Engineer: The site mixes greasy helix side chains with acidic and basic residues and polar loops. How does a nanobody cover the nonpolar parts while satisfying the polar groups beside them? The target is the molecular chaperone Hsp90 from Bacillota, possibly just one domain.

Target: MTHTQLTQLVQALLDAPQSNPKVKEFAQSWINAEGTPKQEELTKQLVSVAEQNIALIDETIGFAGSELATQILGAEGAANLLQHAKDIKAEGAEFCDCAACVAAKNIIDLKAEIQ

Starting nanobody: QVQLVESGGGLVQAGDSLRLSCAASGRTENAFFSGWFRQALGKEREFVAVINWRNGNTYYTDSVKGRFTISRDNAKNTVYLQMNSLKPEDTAVYYCARDDLVYDDSEGDYVAERYWGQGTQVTVSS

Analyst: Every structure and binding outcome here is computed, not measured. Numbering runs sequentially along each chain, without an antibody scheme. Each design is compared with the parent sequence, meaning the best so far.

Engineer: Binder Asn52, in CDR2, has no steady contact with the target. Does N52F make binding stronger or weaker?

Analyst: Stronger, by prediction, so it enters the parent sequence. The new ring packs against target Phe63, probably covering a nonpolar surface that asparagine leaves unused. Binder Phe33 loses Phe63, while binder Phe32 gains target Gly62.

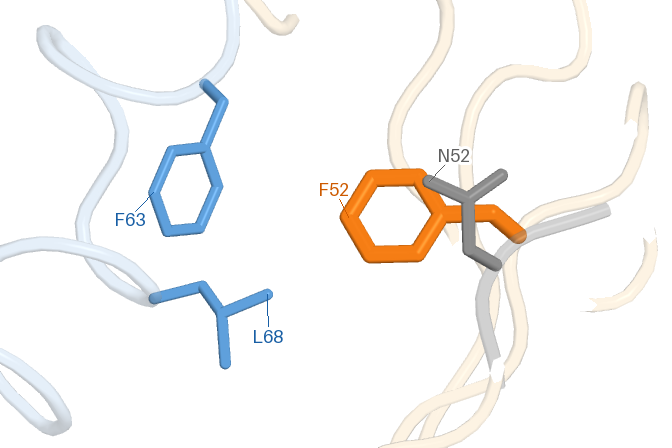
N52F near target Phe63 and Leu68, with the old side chain gray, the new one orange and target residues blue. These views use one predicted model apiece and draw its polar contacts as dashes; some don't hold up in repeat predictions, and the text doesn't count them.

Engineer: Binder Phe32, in CDR1, touches target Glu59, Gly62 and Phe63, and binder Phe52 shares Phe63. Binder Arg54, in CDR2, forms a salt bridge with Glu59 and a hydrogen bond to the target's Ile54 backbone. How does F32L/F52L/R54H compare with the parent?

Analyst: It is predicted to bind far worse, with no reliable docking position. Two rings and a salt bridge are disturbed together, so this design cannot apportion blame.

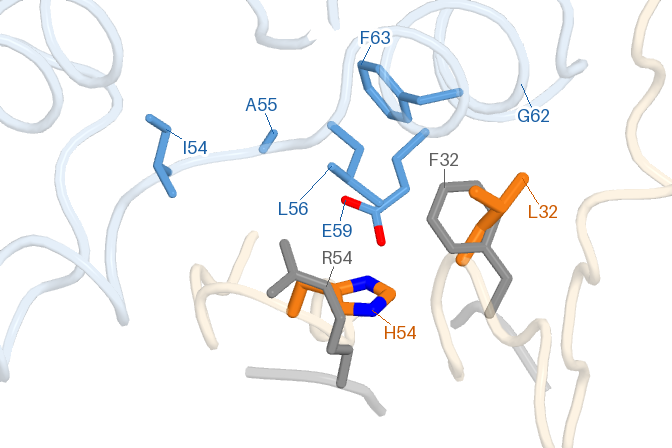
R54H and F32L near target Ile54, Glu59, Gly62 and Phe63.

Engineer: In CDR3, binder Tyr110 rests against target Asp58. Does Y110H strengthen or weaken the complex?

Analyst: It weakens the modelled complex. Histidine still touches Asp58, so the contacts don't explain the loss, though its smaller ring may cover that surface less well.

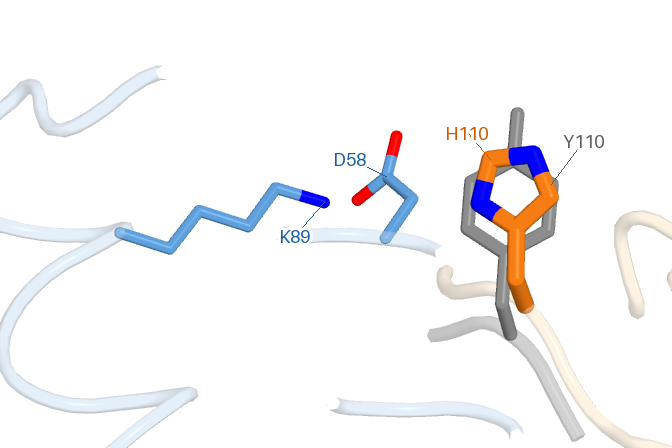
Y110H near target Asp58 and Lys89.

Engineer: Binder Asp109, also in CDR3, touches target Ile61 and Lys86 and pairs with Lys89, but lies near the like-charged target Asp58. Would D109N be a step backward?

Analyst: Yes, predicted binding worsens greatly, and the binder's placement becomes uncertain. The amide keeps the size but removes the charge, suggesting that attraction to the lysines outweighs repulsion from Asp58.

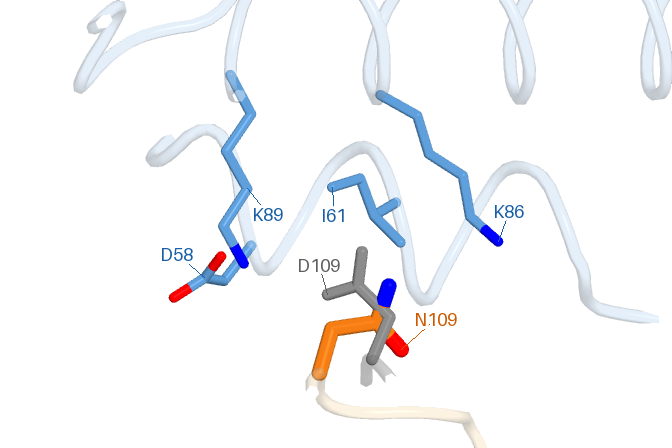
D109N overlaid on the parent's pose, near target Asp58, Ile61, Lys86 and Lys89.

Engineer: Binder Val111 only grazes target Gly62. Would you expect V111P to help engagement?

Analyst: No, it should hinder it severely, and the prediction offers no trustworthy complex. So light a contact explains little. Proline restricts the backbone and may distort the CDR3 stretch carrying binder Asp109 and Tyr110.

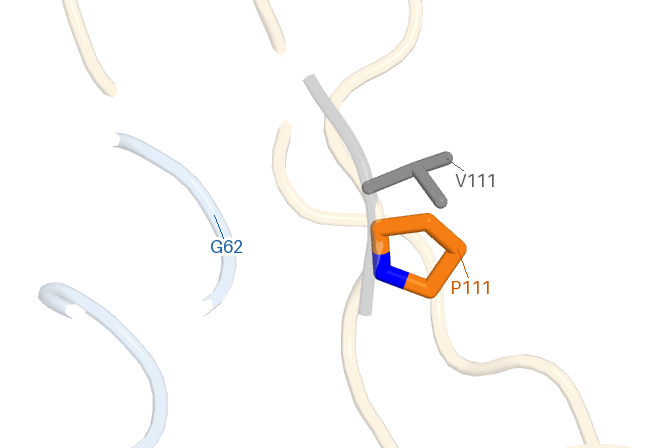
V111P near target Gly62.

Engineer: In CDR2, binder Val50 packs against target Leu68 and binder Thr58 brushes target Pro21, while Tyr110 in CDR3 meets target Asp58. I only have budget for improvements. Does V50G/T58S/Y110R qualify?

Analyst: It doesn't; predicted binding drops steeply, leaving no dependable pose. Glycine removes a nonpolar side chain, and arginine puts a positive charge near target Lys89. Either could hurt, but the substitutions aren't separated.

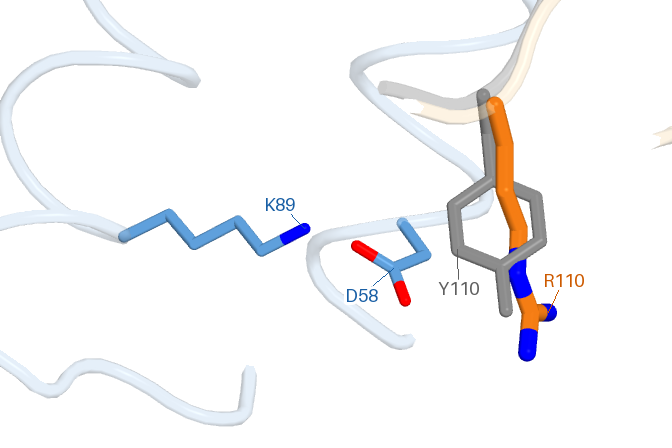
Y110R near target Asp58 and Lys89.

Engineer: Binder Phe33, in CDR1, lies against target Leu68, and binder Arg54 holds target Glu59 and the Ile54 backbone. Stronger or weaker with F33W/R54Q?

Analyst: Much weaker in the prediction, which cannot place the binder with confidence. Glutamine cannot form the salt bridge, and tryptophan may crowd the site. Their individual shares are unknown.

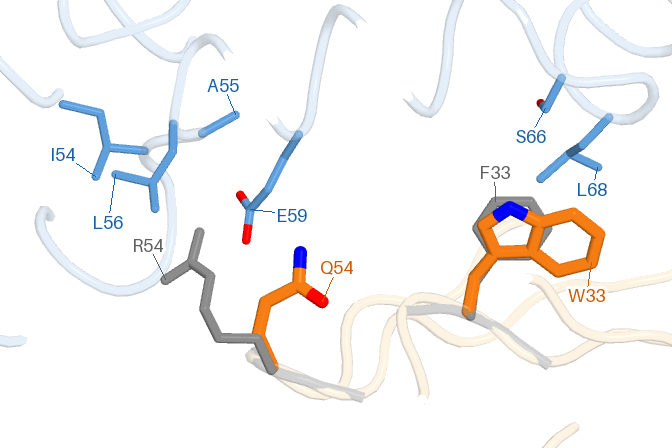
R54Q and F33W overlaid on the parent's pose, near target Ile54, Glu59, Ser66 and Leu68.

Engineer: Binder Asn57, in CDR2, hydrogen-bonds to target Asn20. In CDR3, Asp109 pairs with target Lys89 and Ala112 skims target Gly62 and Ser66. How does N57Y/D109E/A112P compare?

Analyst: It is predicted to bind far worse than the parent, without a clear binding mode. Glutamate keeps the charge but extends its reach, proline constrains the loop, and tyrosine adds bulk. None can be singled out.

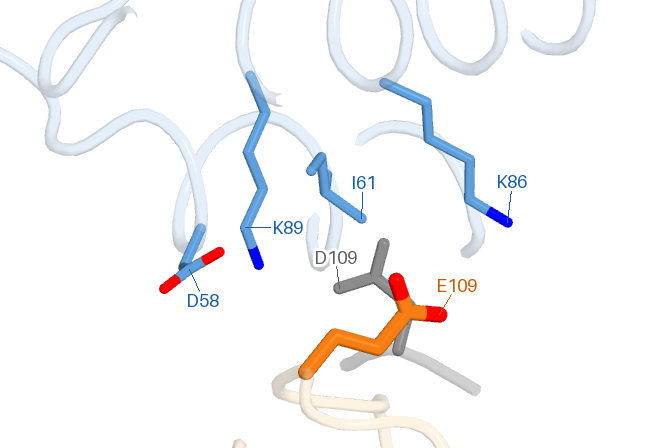
D109E near target Asp58, Ile61, Lys86 and Lys89.

Engineer: Take binder Arg54 alone, with its bonds to target Glu59 and the Ile54 backbone. Does R54H strengthen or weaken the complex?

Analyst: It weakens it sharply in the prediction, and the pose becomes unreliable. Histidine is shorter and mostly neutral, so it probably cannot replace those bonds. This substitution could by itself account for the F32L/F52L/R54H result.

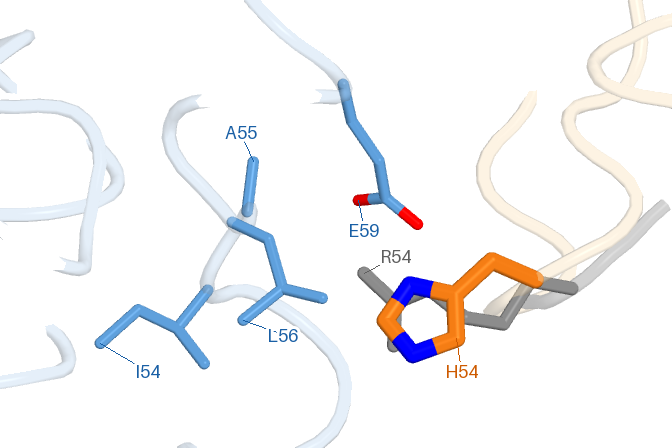
R54H near target Ile54, Ala55, Leu56 and Glu59.

Engineer: Binder Arg54 also packs against target Glu59. Would a nonpolar side chain, R54V, be a step backward?

Analyst: Yes, a large one in predicted binding, again with no settled placement. Valine offers neither reach nor charge. With histidine and glutamine, it suggests that this position needs a long, positive side chain.

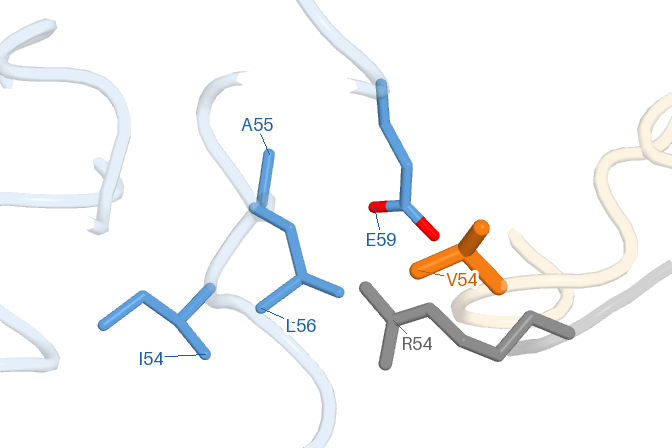
R54V overlaid on the parent's pose, near target Ile54, Ala55, Leu56 and Glu59.

Engineer: Binder Phe32 sits against target Glu59, Gly62 and Phe63, while binder Tyr59, in CDR2, lightly touches target Gln18. Should F32Y/Y59M help engagement?

Analyst: No, it is expected to hinder it greatly, and no convincing complex emerges. The added hydroxyl may fit poorly against the target helix, but losing the ring at binder position 59 could matter too.

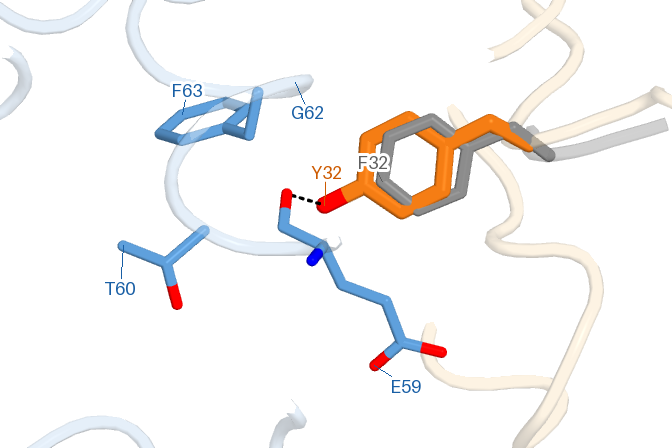
F32Y near target Glu59, Thr60, Gly62 and Phe63.

Engineer: Binder Phe32 has those same contacts, and binder Asn57 has its hydrogen bond to target Asn20. Does F32L/N57F earn a place in my budget?

Analyst: It qualifies; predicted binding rises, and this becomes the parent sequence. Binder Phe57 gives up that bond and spreads over target Gln18, Ser19, Asn53, Ile54, Ala100 and Cys101. Binder Leu32 keeps Glu59 and Gly62, while binder Phe33 regains Phe63. Binder Arg54 also reaches target Leu56, and binder Asn55 bonds to the target's Ile54 backbone. The ring's broad coverage is a plausible cause, though the two substitutions arrive together.

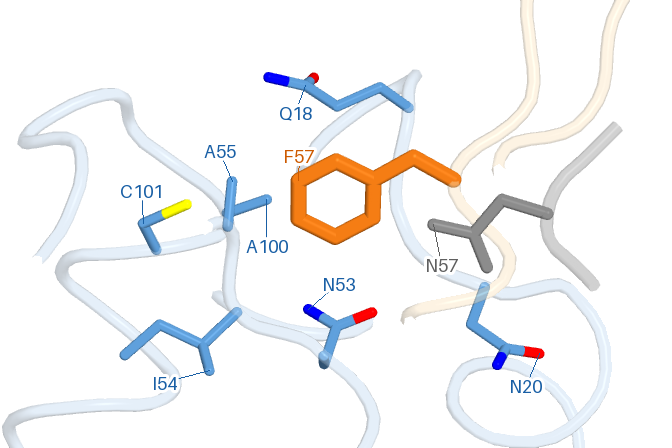
N57F near target Gln18, Asn20, Asn53, Ile54, Ala100 and Cys101.

Engineer: Binder Phe57 now covers that patch, binder Tyr59 touches target Gln18 and Ile72, and binder Asp109 pairs with target Lys89. Stronger or weaker with F57L/Y59W/D109N?

Analyst: Much weaker, by prediction. On the binder, Leu57 reaches only target Asn20, Trp59 keeps only Ile72, and Asn109 stays on Ile61 but trades the Lys89 salt bridge for a hydrogen bond. Binder Phe47, in the framework, loses target Gln71, and binder Thr58 loses Pro21 and a backbone bond with Gln18. Lost coverage and lost charge probably both count.

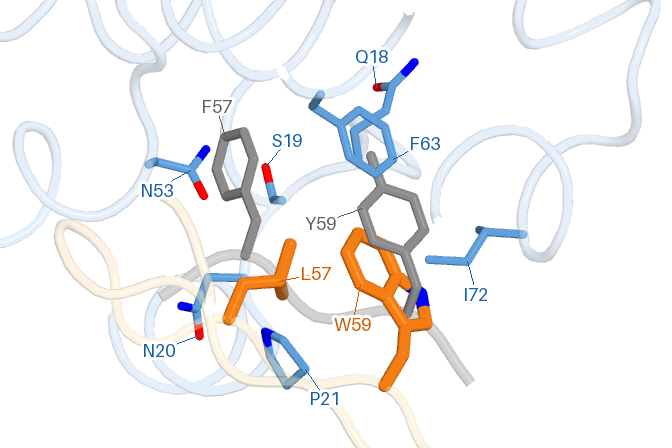
F57L and Y59W near target Gln18, Asn20, Pro21, Asn53 and Ile72.

Engineer: Binder Phe52 packs against target Phe63, and binder Ala112 is just within reach of target Gly62 and Ser66. How does F52L/A112S compare with the parent?

Analyst: It is predicted to bind worse. Both new residues keep those contacts, and binder Phe33 and Asn55 gain target Ser66 and Asn53, respectively. However, binder Arg54, Asn55 and Phe57 all lose bonds or packing with target Ile54. Perhaps the Phe52 ring helps position CDR2, although serine's part isn't isolated.

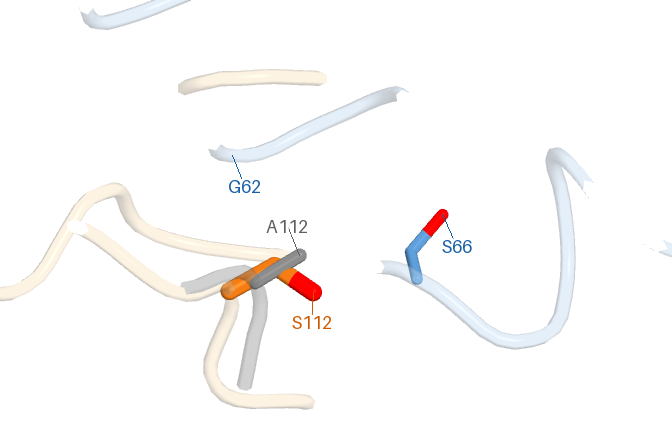
A112S near target Gly62 and Ser66.

Engineer: Binder Phe57 spans the target's loop residues and its helical Ala100 and Cys101. Does F57H strengthen or weaken the complex?

Analyst: It weakens the predicted complex. Histidine keeps target Gln18, Ser19 and Asn53 and hydrogen-bonds to the Asn53 backbone, but loses Ile54, Ala100 and Cys101. Binder Asn55 also lets go of target Ile54. Nonpolar coverage seems worth more here than an added hydrogen bond.

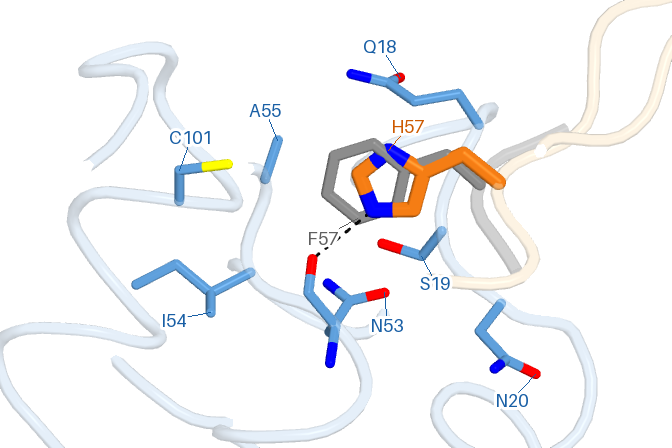
F57H near target Gln18, Ser19, Asn53, Ile54 and Cys101.

Engineer: Binder Asp104, in CDR3, makes no lasting contact with the target. Would D104S be a step backward?

Analyst: Yes, predicted binding worsens. Serine makes no steady contact either, yet binder Phe47 loses target Gln71 and binder Thr58 loses its backbone bond with target Gln18. The effect looks indirect, perhaps through loop shape, and its cause is unclear.

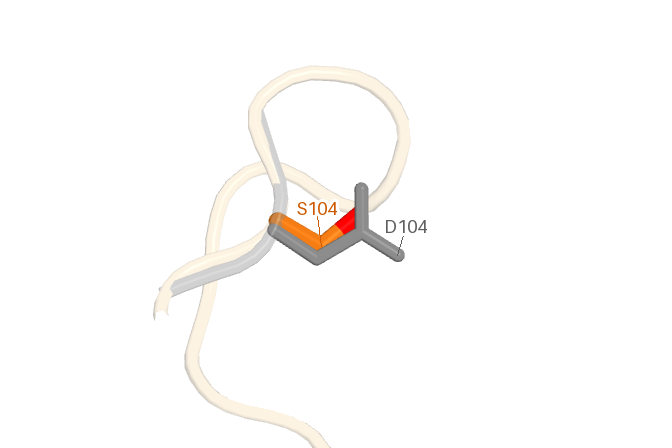
D104S, with no target residue close enough to be drawn.

Engineer: Binder Ala31 in CDR1 and Glu107 in CDR3 have no steady contacts, while binder Phe33 packs against target Phe63 and Leu68. Would you expect A31K/F33N/E107T to help?

Analyst: Yes, it is predicted to help, and it becomes the parent sequence. Binder Lys31 and Thr107 stay clear of the target, and Asn33 only brushes Phe63 and Leu68. Binder Leu32 shifts from target Gly62 to Phe63, binder Asp109 gains a salt bridge with target Lys86, and binder Asn55 gains target Asn53. Binder Arg54 loses its bond to the target's Ile54 backbone, and binder Phe57 loses its packing there. A smaller residue 33 may let the interface resettle, or the more positive charge may suit the target's acidic residues, but no single substitution can take the credit.

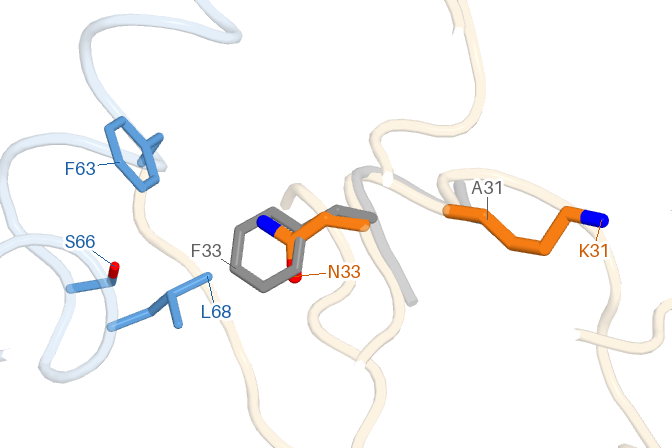
F33N and A31K near target Phe63, Ser66 and Leu68.

Engineer: Which design is best overall?

Analyst: That one, carrying A31K/F32L/F33N/N52F/N57F/E107T. It is predicted to bind far better than the starting nanobody, with a confidently modelled interface.

Final sequence: QVQLVESGGGLVQAGDSLRLSCAASGRTENKLNSGWFRQALGKEREFVAVIFWRNGFTYYTDSVKGRFTISRDNAKNTVYLQMNSLKPEDTAVYYCARDDLVYDDSTGDYVAERYWGQGTQVTVSS

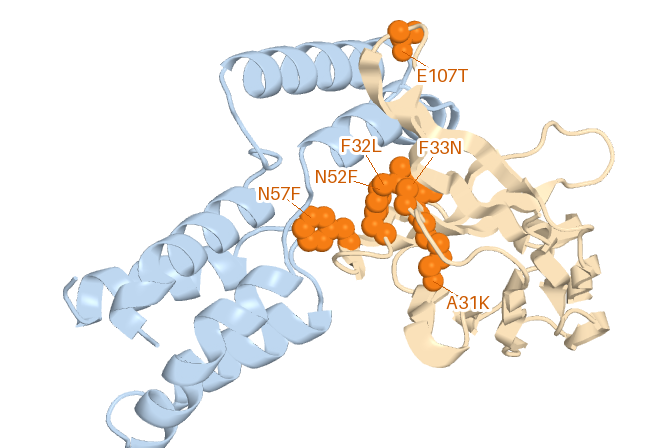
The whole final complex, with the target pale blue, the binder pale orange and side chains that differ from the start as orange spheres.

Engineer: So what does this target want from a binder?

Analyst: The predictions favor nonpolar packing flanked by matched charges. On the binder, they favor Phe52 against target Phe63, with Leu32 alongside, and Phe57 across target Gln18, Asn53, Ala100 and Cys101. For charge, they favor binder Arg54 at target Glu59 and binder Asp109 by target Lys86 and Lys89. Binder Tyr110 suits target Asp58 better than histidine does.

The modelled interface also uses binder Phe47, Val50 and Tyr59 around target Leu68 and Ile72, binder Asn55 at the target's loops, and binder Leu101 against Asp58 and Glu59, though none is tested alone. Binder position 33 need not be aromatic.

The predictions argue against shortening or neutralizing binder Arg54, removing the charge from Asp109, putting histidine at 57 or placing proline at 111. They also caution against treating a residue such as binder Asp104 as free to change just because it makes no steady contact.